Editing a nanobody against an HNH endonuclease motif protein

The starting design is a nanobody (VHH) that sits with all three CDRs and a little of its framework against an HNH endonuclease signature motif containing protein from Actinomycetes.

Target sequence: MPTIPKPRPTLRERILAKVEENEAGCWIWQGARDSKGYGKIKVDGIQRGAHRVAYEALVAPITPGLVIDHLCRVTLCVNPEHLEPVTYLVNNLRGEGLPARYAERTHCDKGHEFTPENTYLCKQPRNPSRFSRRCRTCERIRDGERRRAKKALNRS

Starting nanobody: QVKLQESGGGLVQPGESLTLSCAVSVRLSSINILGWYRQAPGKQREMVASIIRGGSTYYLDSVKGRFTVSRDNTKNTVKLQMNSLKPEDTAIYYCNALLIRRLQANDYWGQGTQVTVSS

Residues are numbered sequentially along each chain, with no antibody numbering scheme. All structures here are computer models, and the effects on binding are predicted from them rather than measured.

In CDR1, Asn32 hydrogen-bonds to target Glu81, and Ile33 rests on target Leu58 and Val59. In CDR2, Ile52 lies against target Tyr55, Val59 and Glu81, Arg53 forms a salt bridge with that glutamate, and Tyr58 covers target Ala60 and Pro61. Framework Met47 meets target Val59 and Ala60. CDR3 spreads Leu98, Ile100 and Leu103 over target Arg12, Val19, Trp27 and Leu58, while its Asp107 forms a salt bridge with target Arg12. Each new design is made from the best so far, called the parent.

Q: What does I52M/Y59F, a pair of edits in CDR2, do to the starting design?

A: Predicted affinity increases, and this design becomes the parent. Binder Ile52 touches target Tyr55, Val59 and Glu81, whereas the unbranched, more flexible Met52 touches only Glu81. Binder Arg53 also stops packing against that glutamate. Binder position 59 has no consistent target contact as either tyrosine or phenylalanine. These contacts do not explain the gain, and neither edit can be credited separately.

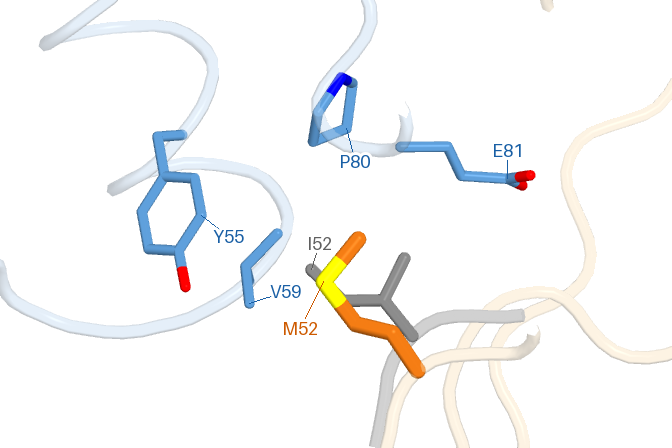
The I52M edit, with the old side chain in gray, the new one in orange, and target Tyr55, Val59, Pro80 and Glu81 in blue. Dashes in these pictures mark polar contacts in a single prediction; the text follows the consensus of the predictions, so the two can differ.

Q: How does I33V, in CDR1, compare with the parent?

A: It is a better predicted binder, and the edit is carried forward. In the parent, binder Ile33 rests on Val59 in a target helix, and Val33 keeps that hydrophobic contact with one carbon fewer. The smaller side chain may fit more comfortably, although the unchanged contact leaves the reason open.

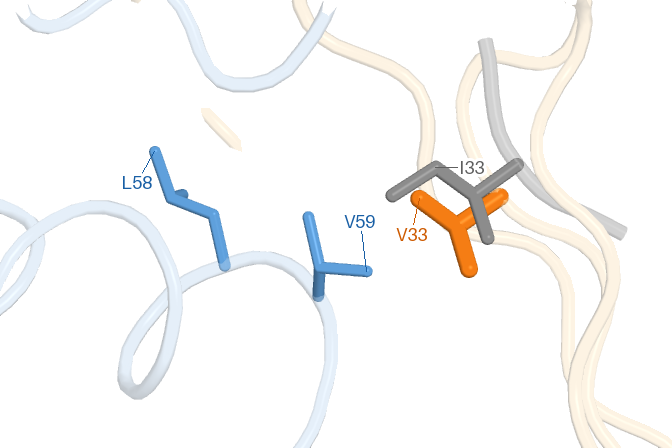
The I33V edit beside target Leu58 and Val59.

Q: L98K puts a positive charge into CDR3. What follows?

A: Predicted affinity rises, so Lys98 joins the parent. Binder Leu98 lies against target Arg12 and Leu58. Lys98 instead leans on target Val59 and brings its charge near Arg12, which would normally be unfavorable. Elsewhere, binder Met52 gains contact with target Tyr55. Lysine's long hydrocarbon stem can serve as a packing surface, and the altered packing may outweigh the repulsion.

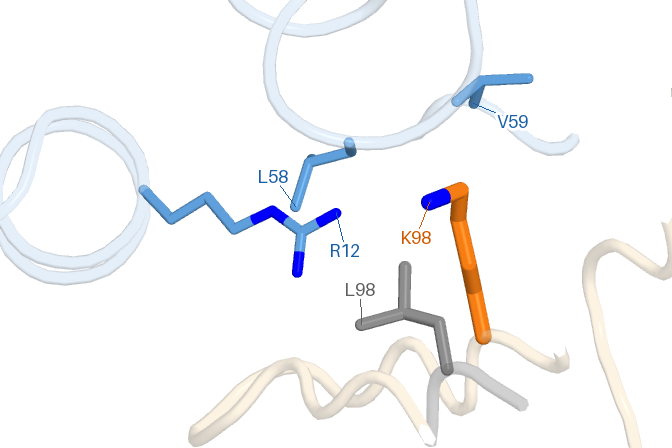
The L98K edit with target Arg12, Leu58 and Val59.

Q: What is the effect of Q104I, in CDR3?

A: Predicted affinity is about the same, and the parent stays. Binder Gln104 only grazes target Leu16, and so does Ile104. A hydrophobic side chain could suit a leucine neighbor, but this position seems too peripheral to benefit.

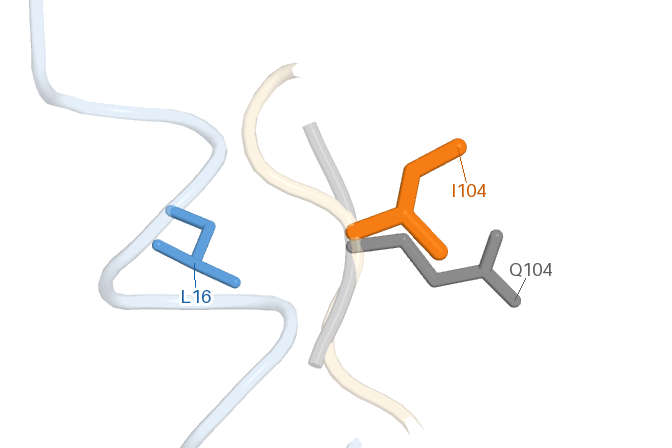
The Q104I edit near target Leu16.

Q: How does the design with S56N, in CDR2, fare?

A: It is a comparable predicted binder, and the edit is not kept. Binder Ser56 brushes target Glu84, while Asn56 brushes target Tyr55 and Pro85. Trading one glancing contact for another, with a modestly sized polar residue in both cases, appears to matter little.

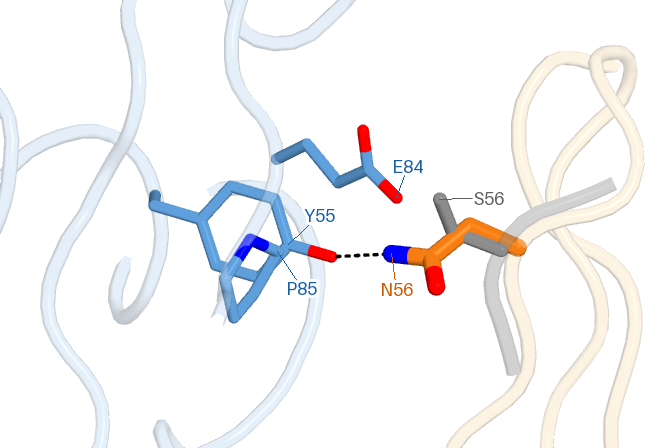
The S56N edit with target Tyr55, Glu84 and Pro85.

Q: What happens when CDR3 receives R102P/D107W?

A: Predicted affinity falls sharply, and both edits are dropped. In the parent, binder Arg102 hydrogen-bonds to the backbone of target Leu16 and Val19 and lies against target Val19 and Trp27. Binder Asp107 pairs with target Arg12. The edited nanobody cannot be placed reliably on the target, so its contacts are unknown. Proline restricts the loop's backbone and tryptophan cannot form a salt bridge, so either edit or both could be responsible.

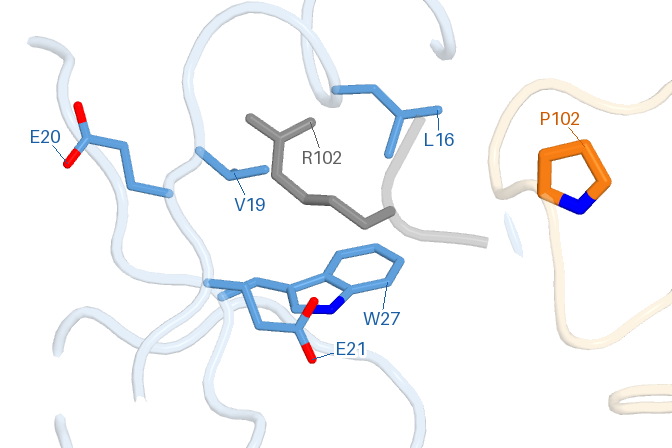
The R102P edit, with the variant laid onto the parent's pose, beside target Leu16, Val19, Glu20, Glu21 and Trp27.

Q: Back in CDR2, what does S56R do?

A: It is predicted to impair binding severely, and the parent is retained. Binder Ser56 lies at the fringe of target Glu84, so an arginine might seem able to form a salt bridge, but the design has no dependable modelled placement. Since asparagine is tolerated here, arginine's length or charge may be the difficulty.

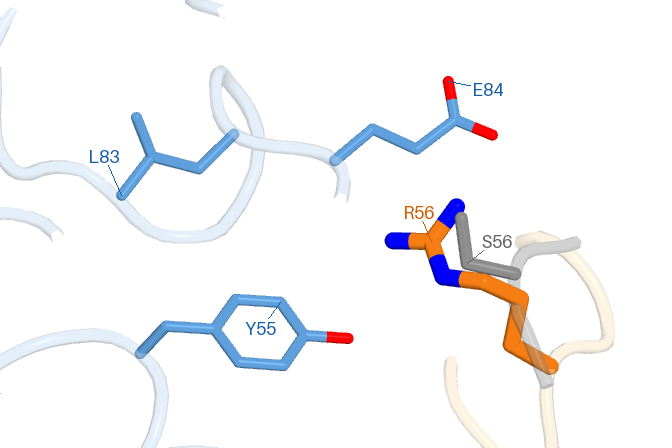
The S56R edit with target Tyr55, Leu83 and Glu84.

Q: L103F introduces an aromatic ring into CDR3. What is the result?

A: Predicted affinity hardly changes, so the leucine stays. Although binder Leu103 touches target Val19 and Trp27 in the starting design, in this parent it only skims target Leu16. Phe103 does likewise, which suggests that the ring finds little surface to cover.

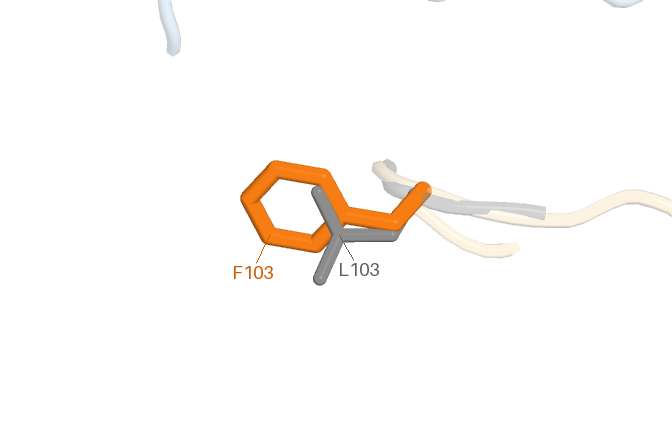
The L103F edit, with no target residue close enough to be drawn.

Q: How does Y58S, in CDR2, affect the design?

A: The design is a much poorer predicted binder and is set aside. Binder Tyr58 covers Ala60 and Pro61 in a target loop, whereas Ser58 scarcely reaches Ala60. Aromatic rings pack well against proline, and losing that surface probably accounts for the drop. Binder Met47 picks up contact with target Pro61, evidently without making up the difference.

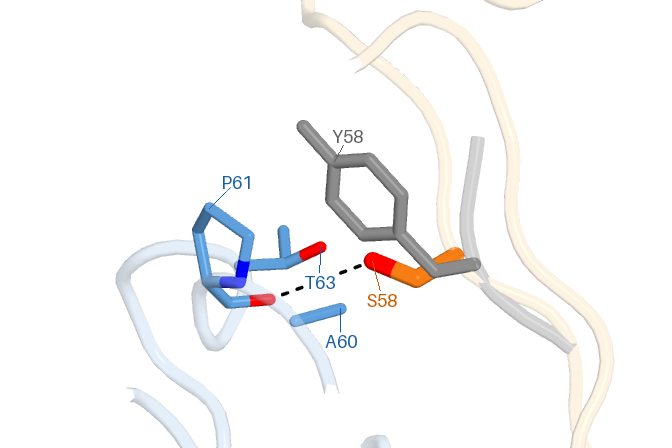
The Y58S edit with target Ala60, Pro61 and Thr63.

Q: What does D107S, in CDR3, change?

A: Predicted affinity decreases greatly, and the aspartate is kept. Binder Asp107 forms a salt bridge with target Arg12, while the neutral Ser107 makes no lasting target contact. Binder Lys98 is also no longer close to Arg12, but any relief from repulsion does not rescue the design. This single edit points to the salt bridge as an important anchor.

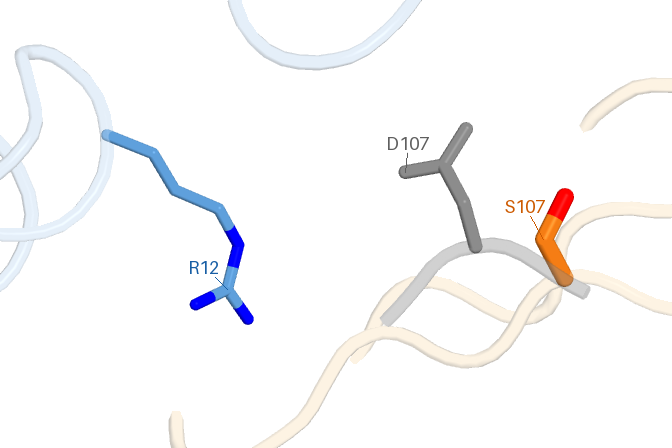
The D107S edit near target Arg12.

Q: What comes of the CDR3 pair I100M/A105Q?

A: Together they are predicted to impair binding greatly, and neither is adopted. Binder Met100 touches target Trp27, Leu58 and Pro80, just as Ile100 does. Binder Ala105 rests on target Arg12, and Gln105 keeps that contact, adds packing with target Leu58, and hydrogen-bonds to Arg12 and the Leu58 backbone. The added contacts do not explain the loss. Glutamine might crowd the arginine, or flexible methionine might fit less snugly than isoleucine, but the two effects cannot be separated.

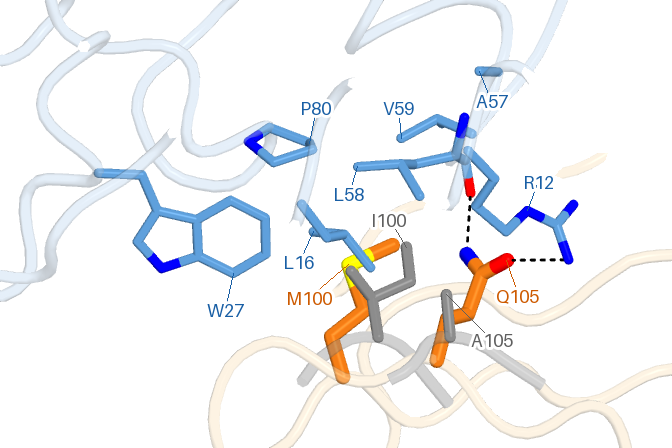
The I100M/A105Q edits among target residues including Arg12, Trp27, Leu58 and Pro80.

Q: How does N32F, in CDR1, compare with the parent?

A: It is a poorer predicted binder, and the parent stands. Binder Asn32 hydrogen-bonds to target Glu81. Phe32 exchanges that bond for packing against target Pro80 and Glu81. A carboxylate generally prefers a hydrogen-bond donor to a nonpolar ring, which may be why the exchange does not pay.

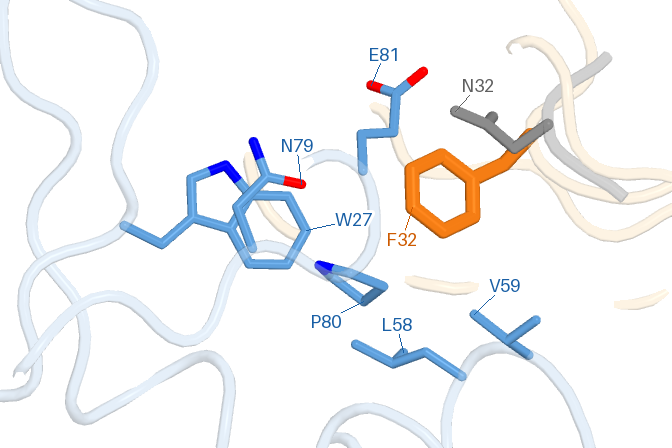
The N32F edit among target residues including Asn79, Pro80 and Glu81.

Q: Y58W swaps one aromatic residue for another in CDR2. What follows?

A: Predicted affinity decreases, so the tyrosine remains. Binder Trp58 preserves the packing against target Ala60 and Pro61 and adds a hydrogen bond to the Pro61 backbone, so the contacts alone do not account for the result. The loss is smaller than with serine, consistent with a site that favors a ring but accommodates tyrosine's shape more easily.

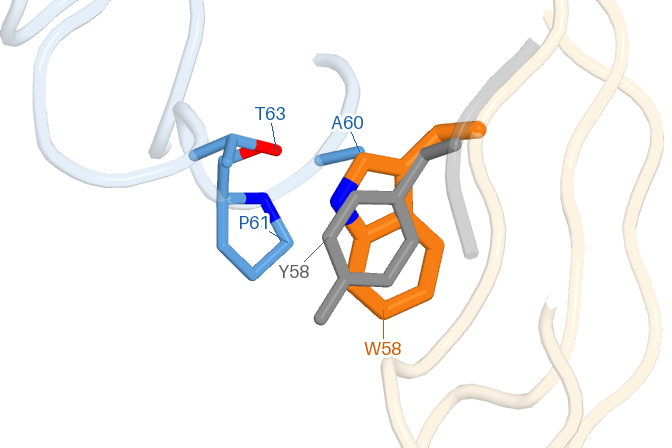
The Y58W edit beside target Ala60, Pro61 and Thr63.

Q: What is the effect of D107E, in CDR3?

A: Predicted affinity falls steeply, and the edit is discarded. Binder Glu107 has the same charge as Asp107, yet its contact with target Arg12 is only marginal and the salt bridge is gone. The extra methylene presumably misplaces the carboxylate. Taken with D107S, this suggests that both charge and reach matter.

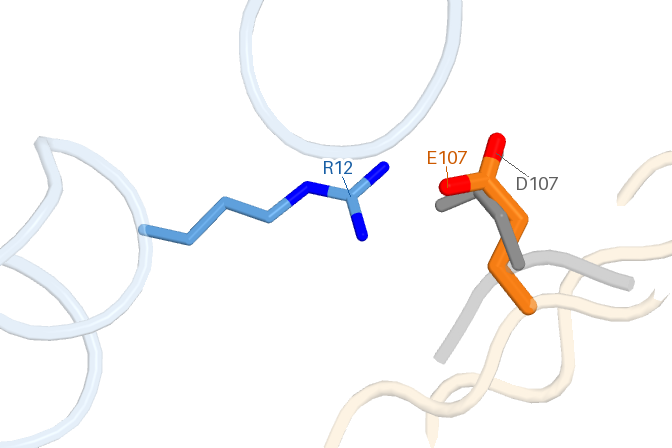
The D107E edit beside target Arg12.

Q: R102E reverses a charge in CDR3. How does this design fare?

A: Predicted affinity holds roughly level, and the parent is unchanged. Binder Glu102 has no persistent target contact, giving up Arg102's hydrogen bonds to the backbone of target Leu16 and Val19 and its packing with target Val19 and Trp27. Those contacts therefore appear dispensable. This makes D107W a plausible cause of the loss with R102P/D107W, although the proline is not tested alone.

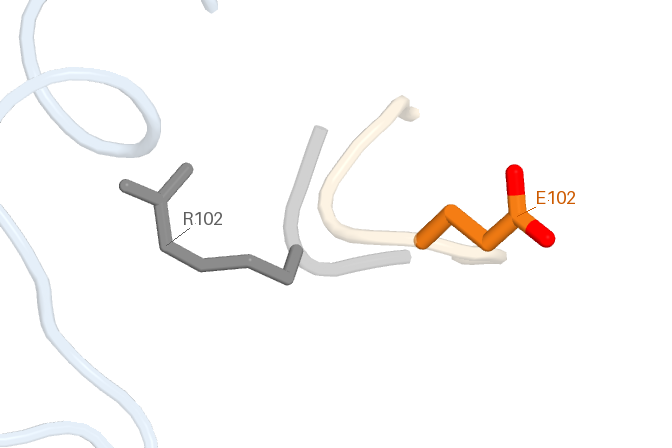
The R102E edit, with the parent laid onto the new pose and no target residue near enough to be drawn.

Q: What does Q104T, also in CDR3, do?

A: The design is a similar predicted binder and does not replace the parent. Binder Thr104, like Gln104, makes only light contact with target Leu16. Neighboring binder Ala105 gains a backbone hydrogen bond to target Arg12, with no evident benefit. Glutamine, isoleucine and threonine all seem acceptable here.

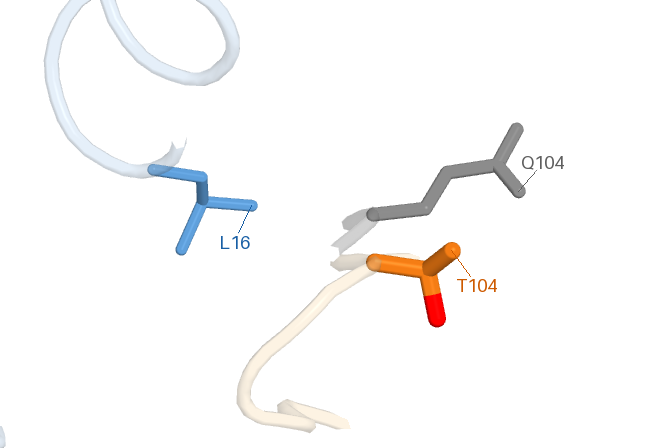
The Q104T edit near target Leu16.

Q: What happens with Y58K, in CDR2?

A: Predicted affinity decreases sharply, and the tyrosine is retained. The edit replaces the binder ring that covers target Ala60 and Pro61 with a flexible, charged chain, and no trustworthy bound arrangement emerges. There are no new contacts to interpret, but the result agrees with a preference for an aromatic face against this nonpolar loop.

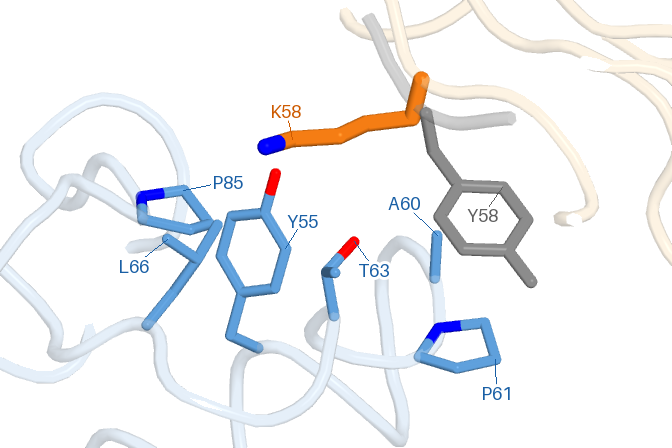
The Y58K edit among target residues including Tyr55, Ala60, Pro61 and Thr63.

The best design overall carries I33V/I52M/Y59F/L98K. It is a far better predicted binder than the starting nanobody, and its interface is modelled with confidence.

Final nanobody: QVKLQESGGGLVQPGESLTLSCAVSVRLSSINVLGWYRQAPGKQREMVASIMRGGSTYFLDSVKGRFTVSRDNTKNTVKLQMNSLKPEDTAIYYCNAKLIRRLQANDYWGQGTQVTVSS

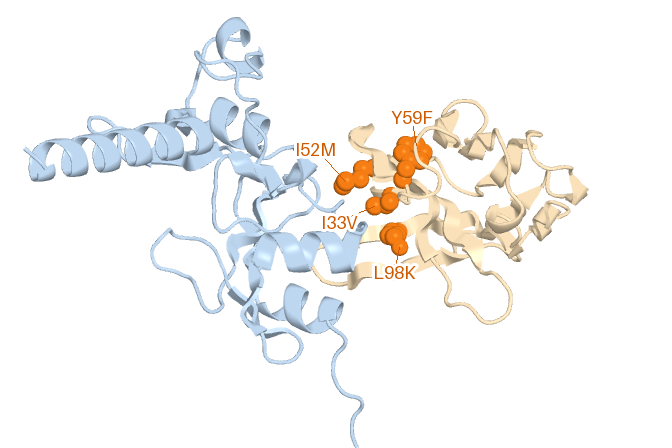
The whole final complex, with the target in pale blue, the binder in pale orange, and the side chains that differ from the start as orange spheres.

The predictions favor a binder that covers the target's nonpolar surface around Trp27, Leu58, Val59, Ala60 and Pro61 while supplying polar partners for target Arg12 and Glu81. The clearest preferences are for aspartate at binder position 107, forming a salt bridge with target Arg12, and tyrosine at binder position 58, lying over target Ala60 and Pro61. Even their close relatives, glutamate and tryptophan, lower predicted affinity. Beside target Glu81, the hydrogen-bonding binder Asn32 is favored over phenylalanine, and binder Arg53 supplies a salt bridge whose importance is untested.

Around target Val59, the predictions favor a compact valine at binder position 33 and lysine over leucine at 98. Binder Met52 lies against target Tyr55, Val59 and Glu81 in the final model, though it is supported only jointly with Phe59. Binder Ile100 and Ala105 are best kept, since changing them together costs much predicted affinity.

Binder positions 102, 103 and 104 tolerate the single edits tried, and position 56 accepts asparagine. The predictions argue against arginine at binder position 56, removing the ring at 58, and neutralizing or lengthening the acid at 107. They also caution against choosing an edit just because it adds a hydrogen bond, since on this target a fuller set of modelled contacts can accompany lower predicted affinity.